# Side-chain changes in a minibinder against a YqcC-like protein

The target is a YqcC-like domain-containing protein from Halomonadaceae.

Target sequence: MTQYESLNVALTRLEAAMRAGDLWQSQALPEPAAFDSEQPFNADTMSLGQWLRYVLIPRLRSLMDGEHPLPSDASIAPAAEVYLQENKTSVRLPILEALRDVDNVLVNGELRSQEEQ

Starting minibinder: MSEELKEKFAELKRLAKEDGLDPGYADPAAEAVIAFIEQIEDPPEEEYEQLLRYIEYYIERLKRRARRRRRRRR

All structures here are modeled, and the effects on binding are computed estimates that no experiment has tested.

## Step 1: p.Ala29Asn, p.Phe36Ile, p.Gln50Trp

For these changes, the model predicts severely impaired binding relative to the starting design, our first baseline. There, binder Phe36 rests against target Leu29, Tyr54 and Pro58, and binder Ala29 against target Phe35 and Asp36. The variant cannot be placed reliably, so we cannot see which contact suffers.

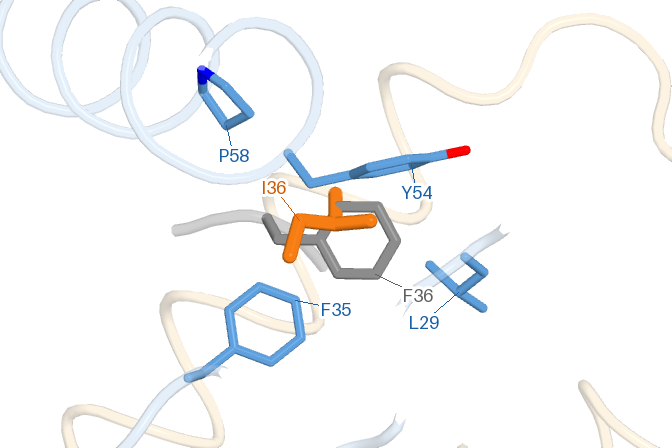
Binder p.Phe36Ile (old side chain gray, new orange) beside target Leu29, Phe35, Tyr54 and Pro58 (blue). Each close-up shows one of several predicted models, with close polar atoms joined by dashes; a bond that most other predictions lack is treated as absent in the text.

## Step 2: p.Val33Met, p.Gln39Ile, p.Gln50Met

With this trio in place, predicted binding falls sharply, and no convincing complex emerges. Isoleucine cannot reproduce the hydrogen bond from binder Gln39 to target Asp65, though the methionines might also disturb packing at target Phe35 and Leu29.

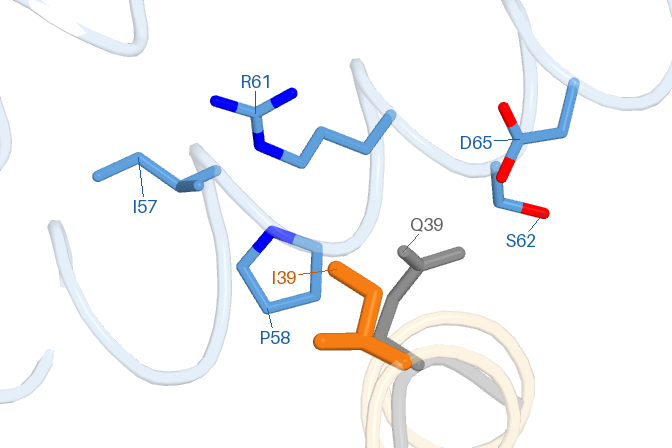
Binder p.Gln39Ile near target Pro58, Arg61, Ser62 and Asp65.

## Step 3: p.Ala35Ile, p.Tyr54Arg, p.Tyr58Asn

After these changes, the binder is expected to hold the target far more loosely than the baseline does. Its placement is uncertain, but it has given up both tyrosines that hydrogen-bond to the target backbone, at Pro30 and Pro32.

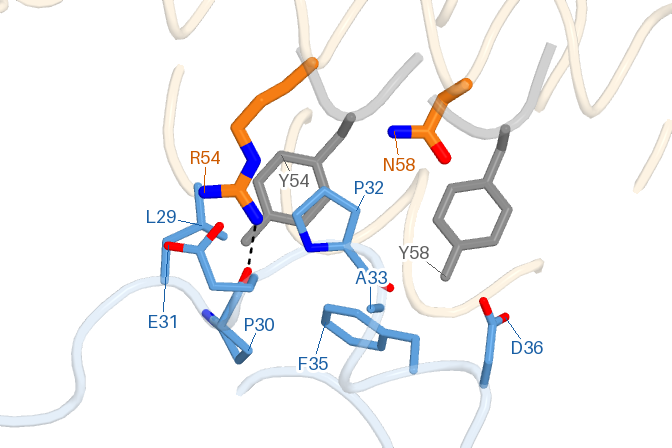
Binder p.Tyr54Arg and p.Tyr58Asn along target Pro30, Pro32 and Phe35.

## Step 4: p.Ala35Asp, p.Tyr54Val, p.Tyr57Phe, p.Arg61Tyr

Against the baseline, this variant ranks far lower for predicted binding, with no trustworthy docked arrangement. Tyrosine cannot replace the salt bridge from binder Arg61 to target Asp36, and an aspartate is probably unwelcome where binder Ala35 meets the nonpolar ring of target Pro58.

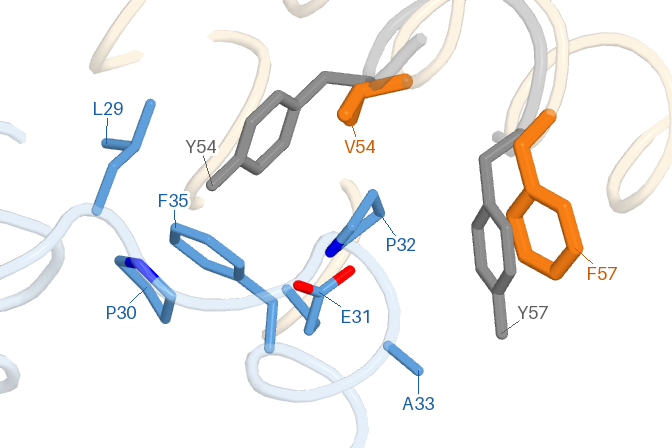
Binder p.Tyr54Val and p.Tyr57Phe, overlaid on the baseline pose, by target Pro32, Ala33 and Phe35.

## Step 5: p.Ala32Ser, p.Leu51Phe, p.Tyr54Met

Here the model predicts improved binding, and all three changes enter the baseline. On binder helix 3, Phe51 reaches target Leu29, whereas the leucine had no consistent partner. Binder Met54 gives up the tyrosine's hydrogen bond to target Pro30 but lies across target Leu29, Pro32 and Phe35.

On helix 2, binder Ser32 only grazes target Phe35, against which the alanine sat. Better coverage of nonpolar Leu29 is a plausible explanation, although no change is tested alone.

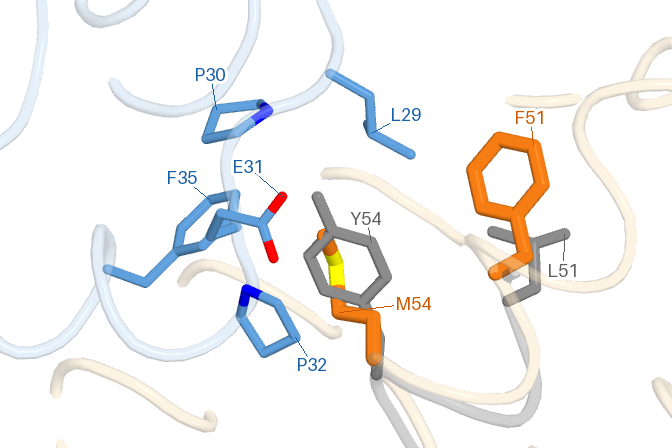
Binder p.Tyr54Met and p.Leu51Phe with target Leu29, Pro32 and Phe35.

## Step 6: p.Val33Phe, p.Ala35Met, p.Met54Leu

With these substitutions, computed binding drops steeply. Binder Leu54 keeps target Pro32 but loses Leu29 and Phe35, perhaps for lack of reach. Binder Met35 meets target Arg59 and Ser62 instead of Pro58, while binder Phe33 retains the valine's partner, target Phe35.

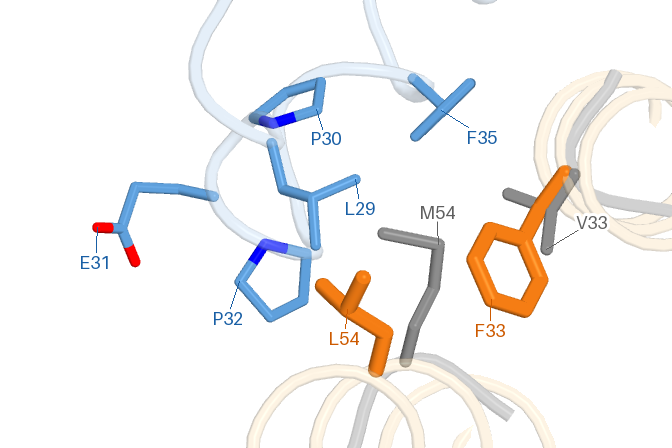
Binder p.Met54Leu and p.Val33Phe near target Leu29, Pro32 and Phe35.

## Step 7: p.Ser32Leu, p.Phe36Leu, p.Phe51Leu, p.Arg61Lys

After this set, the predicted grip is about as tight as that of the baseline, which stays. Binder Leu36 trades target Leu29 for Phe35, and binder Leu32 reaches target Val55 and Arg59. Binder Leu51 still meets target Leu29, and binder Lys61 preserves the salt bridge. Binder Ala35 loses target Pro58, so gains and losses may cancel.

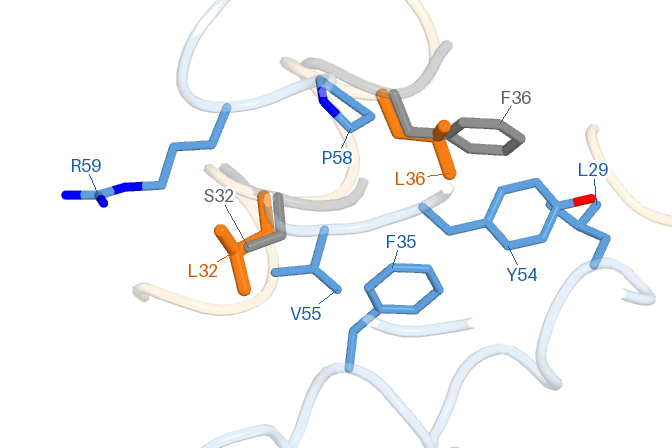
Binder p.Phe36Leu and p.Ser32Leu among target Phe35, Tyr54, Val55, Pro58 and Arg59.

## Step 8: p.Ala29Gly, p.Tyr57Phe, p.Tyr58Phe

Compared with the baseline, this variant ranks much lower for modeled binding. Binder Phe57 still covers target Pro32 and Ala33, but binder Phe58, lacking a hydroxyl, loses the bond to the Pro32 backbone and lies against target Phe35. Binder Gly29 also surrenders most of the alanine's contact.

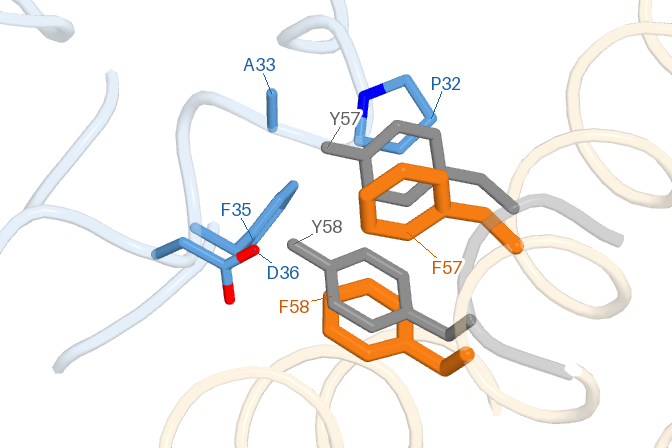
Binder p.Tyr58Phe and p.Tyr57Phe beside target Pro32, Ala33, Phe35 and Asp36.

## Step 9: p.Ala29Ile, p.Phe36Ile, p.Gln50Leu, p.Arg53Tyr

The model returns greatly impaired binding and no dependable complex. As in step 1, binder position 29 grows beside target Phe35 while binder position 36 takes a side chain branched near the backbone. Either could spoil the seating of helix 2.

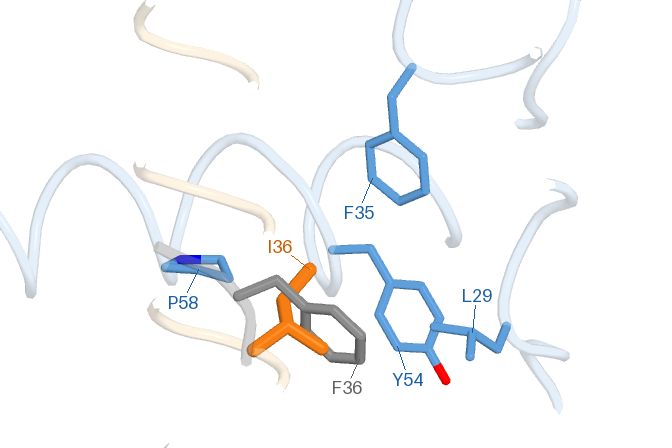
Binder p.Phe36Ile with target Leu29, Phe35, Tyr54 and Pro58.

## Step 10: p.Ser32Ala, p.Glu47Asp, p.Met54Tyr, p.Tyr57Arg

With these four in place, predicted binding falls a long way. Binder Tyr54 regains its hydrogen bond to target Pro30, and binder Arg57 pairs with target Glu31. However, the binder shifts, and its Phe36 and Gln39 both leave target Pro58. The new polar contacts apparently do not compensate.

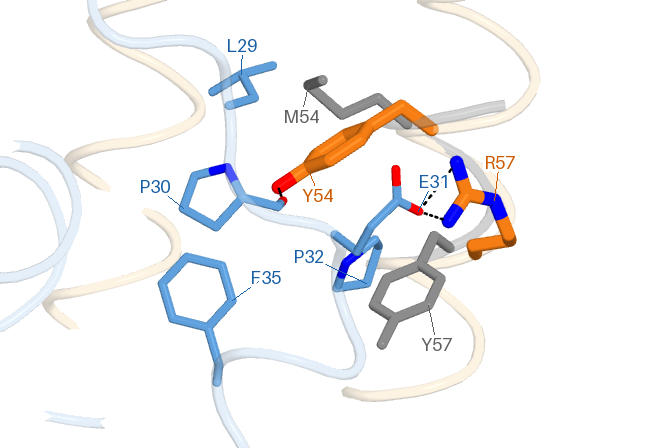
Binder p.Met54Tyr and p.Tyr57Arg by target Pro30, Glu31 and Pro32, with the old binder overlaid on the new pose.

## Step 11: p.Phe36Leu, p.Gln39Asn, p.Glu49Ala, p.Tyr58Phe

After these changes, the modeled hold is looser than the baseline's. Binder Asn39 gains a hydrogen bond to the backbone of target Pro58, while binder Phe58 stays against target Pro32 without its bond. Binder Leu36 packs as in step 7 and position 49 has no regular partner, making the missing hydroxyl a reasonable suspect.

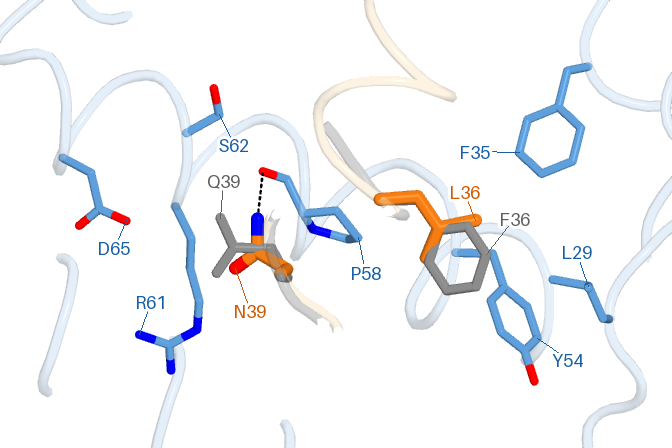
Binder p.Phe36Leu and p.Gln39Asn near target Phe35, Tyr54 and Pro58.

## Step 12: p.Ala29Tyr, p.Phe36Tyr, p.Gln39Asn

Set against the baseline, this design ranks far lower for predicted binding and finds no reliable orientation. A large ring at binder position 29 may crowd target Phe35 and Asp36, and the hydroxyl on binder Tyr36 may be costly to bury.

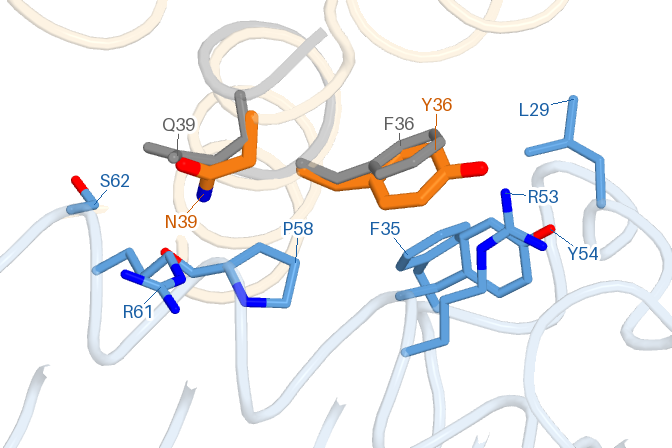
Binder p.Phe36Tyr and p.Gln39Asn, overlaid on the baseline pose, by target Leu29, Tyr54 and Pro58.

## Step 13: p.Ala29Glu, p.Ser32Leu, p.Gln50Tyr, p.Tyr58Phe

The prediction is strongly impaired binding. Binder Glu29 brings a negative charge close to target Asp36, and binder Phe58 again forfeits its backbone hydrogen bond. Binder Tyr50 gains a bond to target Pro30, but binder Phe51 and Met54 both lose target Leu29.

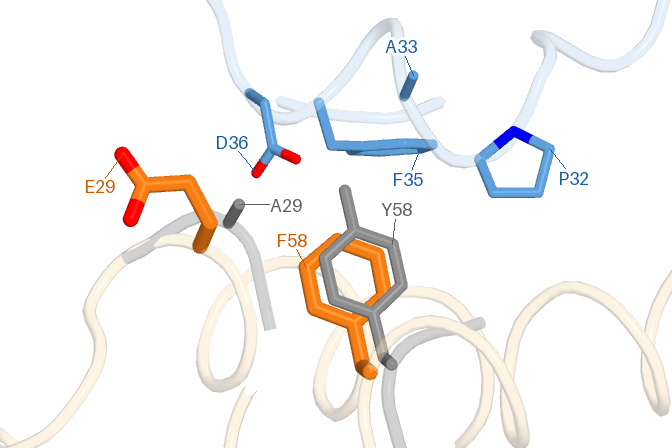
Binder p.Tyr58Phe and p.Ala29Glu beside target Pro32, Phe35 and Asp36.

## Step 14: p.Ala35Gly, p.Gln39Ser, p.Phe51Tyr, p.Tyr57Ile

With this combination, expected binding falls heavily, and the complex is too uncertain to read. Shortening binder Ala35 and Gln39 could uncover target Pro58, and isoleucine may cover target Pro32 less well than the ring of binder Tyr57.

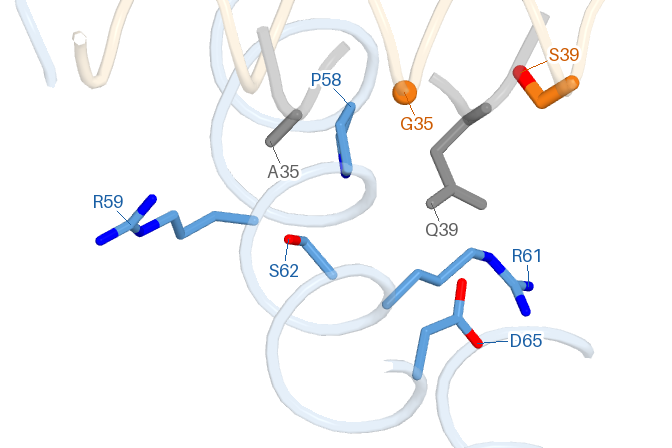
Binder p.Gln39Ser and p.Ala35Gly near target Pro58, Ser62 and Asp65.

## Step 15: p.Glu38Asp, p.Gln39His, p.Tyr58Phe

After this trio, the binder is predicted to hold on much more loosely than the baseline. Binder His39 leaves target Pro58 for Arg61 and Ser62 and hydrogen-bonds to target Asp65. Binder Asp38 loses a glancing contact, and binder Phe58 cannot bond to target Pro32. These modest differences do not clearly explain so large a drop.

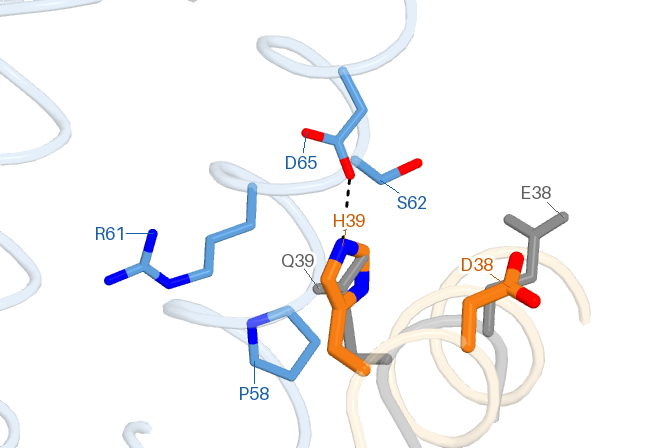
Binder p.Gln39His and p.Glu38Asp with target Pro58, Arg61, Ser62 and Asp65.

## Step 16: p.Ala35Thr, p.Phe36Leu, p.Gln39Trp, p.Met54Tyr

Relative to the baseline, this variant ranks lower for computed binding. Binder Thr35 and Trp39 keep contact with target Pro58, but binder Leu36 does not. Binder Tyr54 recovers the bond to target Pro30 while losing target Leu29, and once more that bond is not enough.

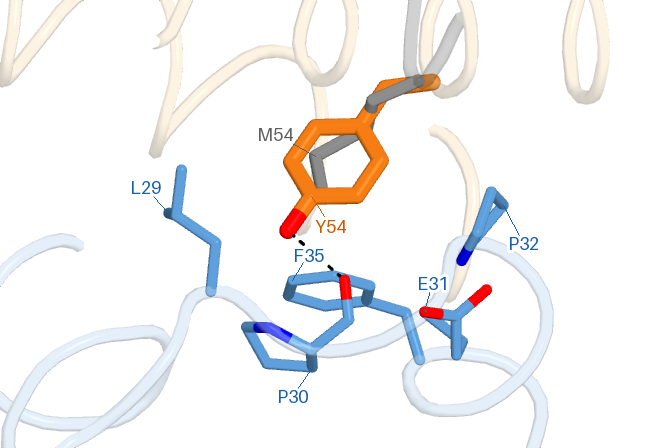
Binder p.Met54Tyr beside target Leu29, Pro30, Pro32 and Phe35.

## Step 17: p.Ala29Asn, p.Phe36Val, p.Tyr58Ile

The model reports much weaker binding, without a credible placement. Valine is probably too short to span target Leu29, Tyr54 and Pro58, and isoleucine cannot supply the hydrogen bond of binder Tyr58. The larger residue at binder position 29 again clouds the interpretation.

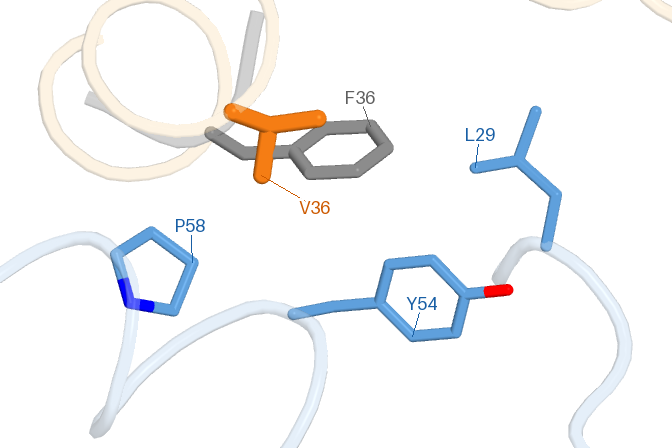
Binder p.Phe36Val, overlaid on the baseline pose, by target Leu29, Tyr54 and Pro58.

## Step 18: p.Ala29Gly, p.Phe36Leu, p.Arg53Ala, p.Arg61Lys

With these changes in place, predicted binding rises, and all four join the baseline. Binder Leu36 exchanges target Leu29 for Phe35 while keeping target Tyr54 and Pro58. Binder Gly29 and Ala53 only brush the target.

Binder Lys61 retains the salt bridge to target Asp36, which now also hydrogen-bonds with binder Tyr57, although binder Asp27 brings a like charge nearby. The ring of binder Tyr58 moves from target Pro32 to Phe35. Glycine may allow closer seating when both tyrosine hydroxyls are present, as they were not in step 8, but its contribution is not isolated.

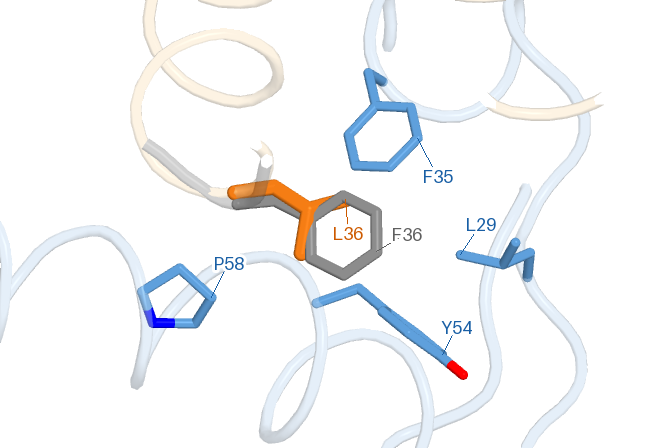
Binder p.Phe36Leu among target Leu29, Phe35, Tyr54 and Pro58.

## Step 19: p.Glu38Lys, p.Phe51Ile, p.Met54Gly, p.Tyr58Phe

After this set, the predicted hold is looser than the new baseline's. Binder Ile51 and Gly54 merely skim target Leu29 and Pro32, leaving that nonpolar patch poorly covered. Binder Phe58 keeps its packing but loses the hydrogen bonds to the backbone of target Pro32 and Asp36.

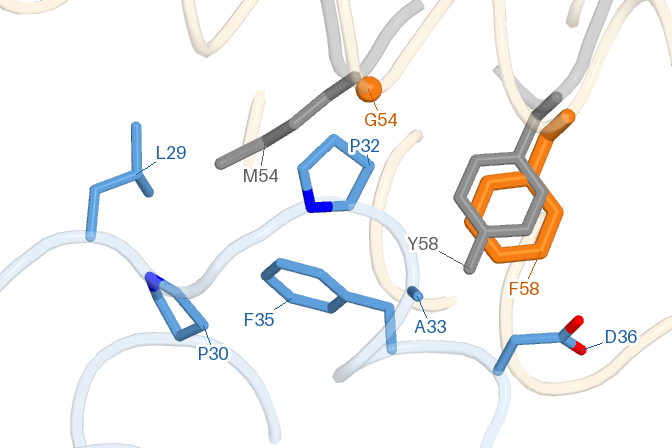
Binder p.Tyr58Phe and p.Met54Gly near target Leu29, Pro32, Phe35 and Asp36.

## What this target wants from a binder

The best design comes from step 18 and ranks far above the start for predicted binding. It carries p.Ala29Gly, p.Ala32Ser, p.Phe36Leu, p.Leu51Phe, p.Arg53Ala, p.Tyr54Met and p.Arg61Lys.

Final sequence: MSEELKEKFAELKRLAKEDGLDPGYADPGAESVIALIEQIEDPPEEEYEQFLAMIEYYIEKLKRRARRRRRRRR

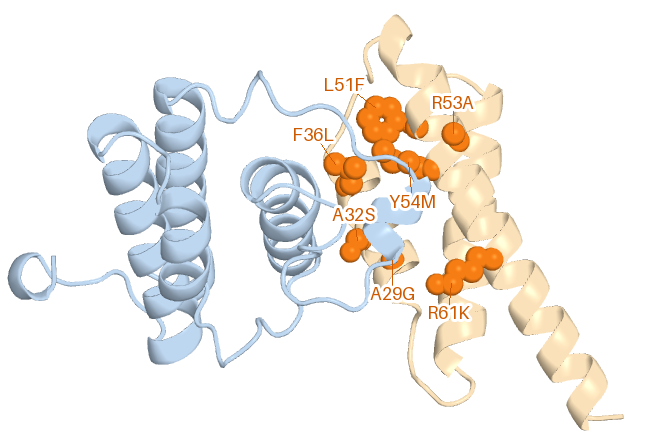
The final complex, with the target pale blue, the binder pale orange and side chains that differ from the start as orange spheres.

The predictions favor nonpolar coverage of target Leu29, Pro32, Phe35 and Pro58. On binder helix 3, Phe51 and Met54 supply it, while Tyr57 and Tyr58 combine ring packing with hydrogen bonds, and a positive residue at position 61 pairs with target Asp36. On binder helix 2, they favor small residues at 29 and 35, valine at 33, leucine or phenylalanine at 36, and glutamine at 39, which lies on target Pro58 and bonds to target Ser62 and Asp65.

Because changes always come in groups, the warnings are inferences. The predictions argue against removing the hydroxyl of binder Tyr58, replacing binder Gln39, uncovering target Leu29, or combining a larger residue at binder position 29 with isoleucine, valine or tyrosine at 36.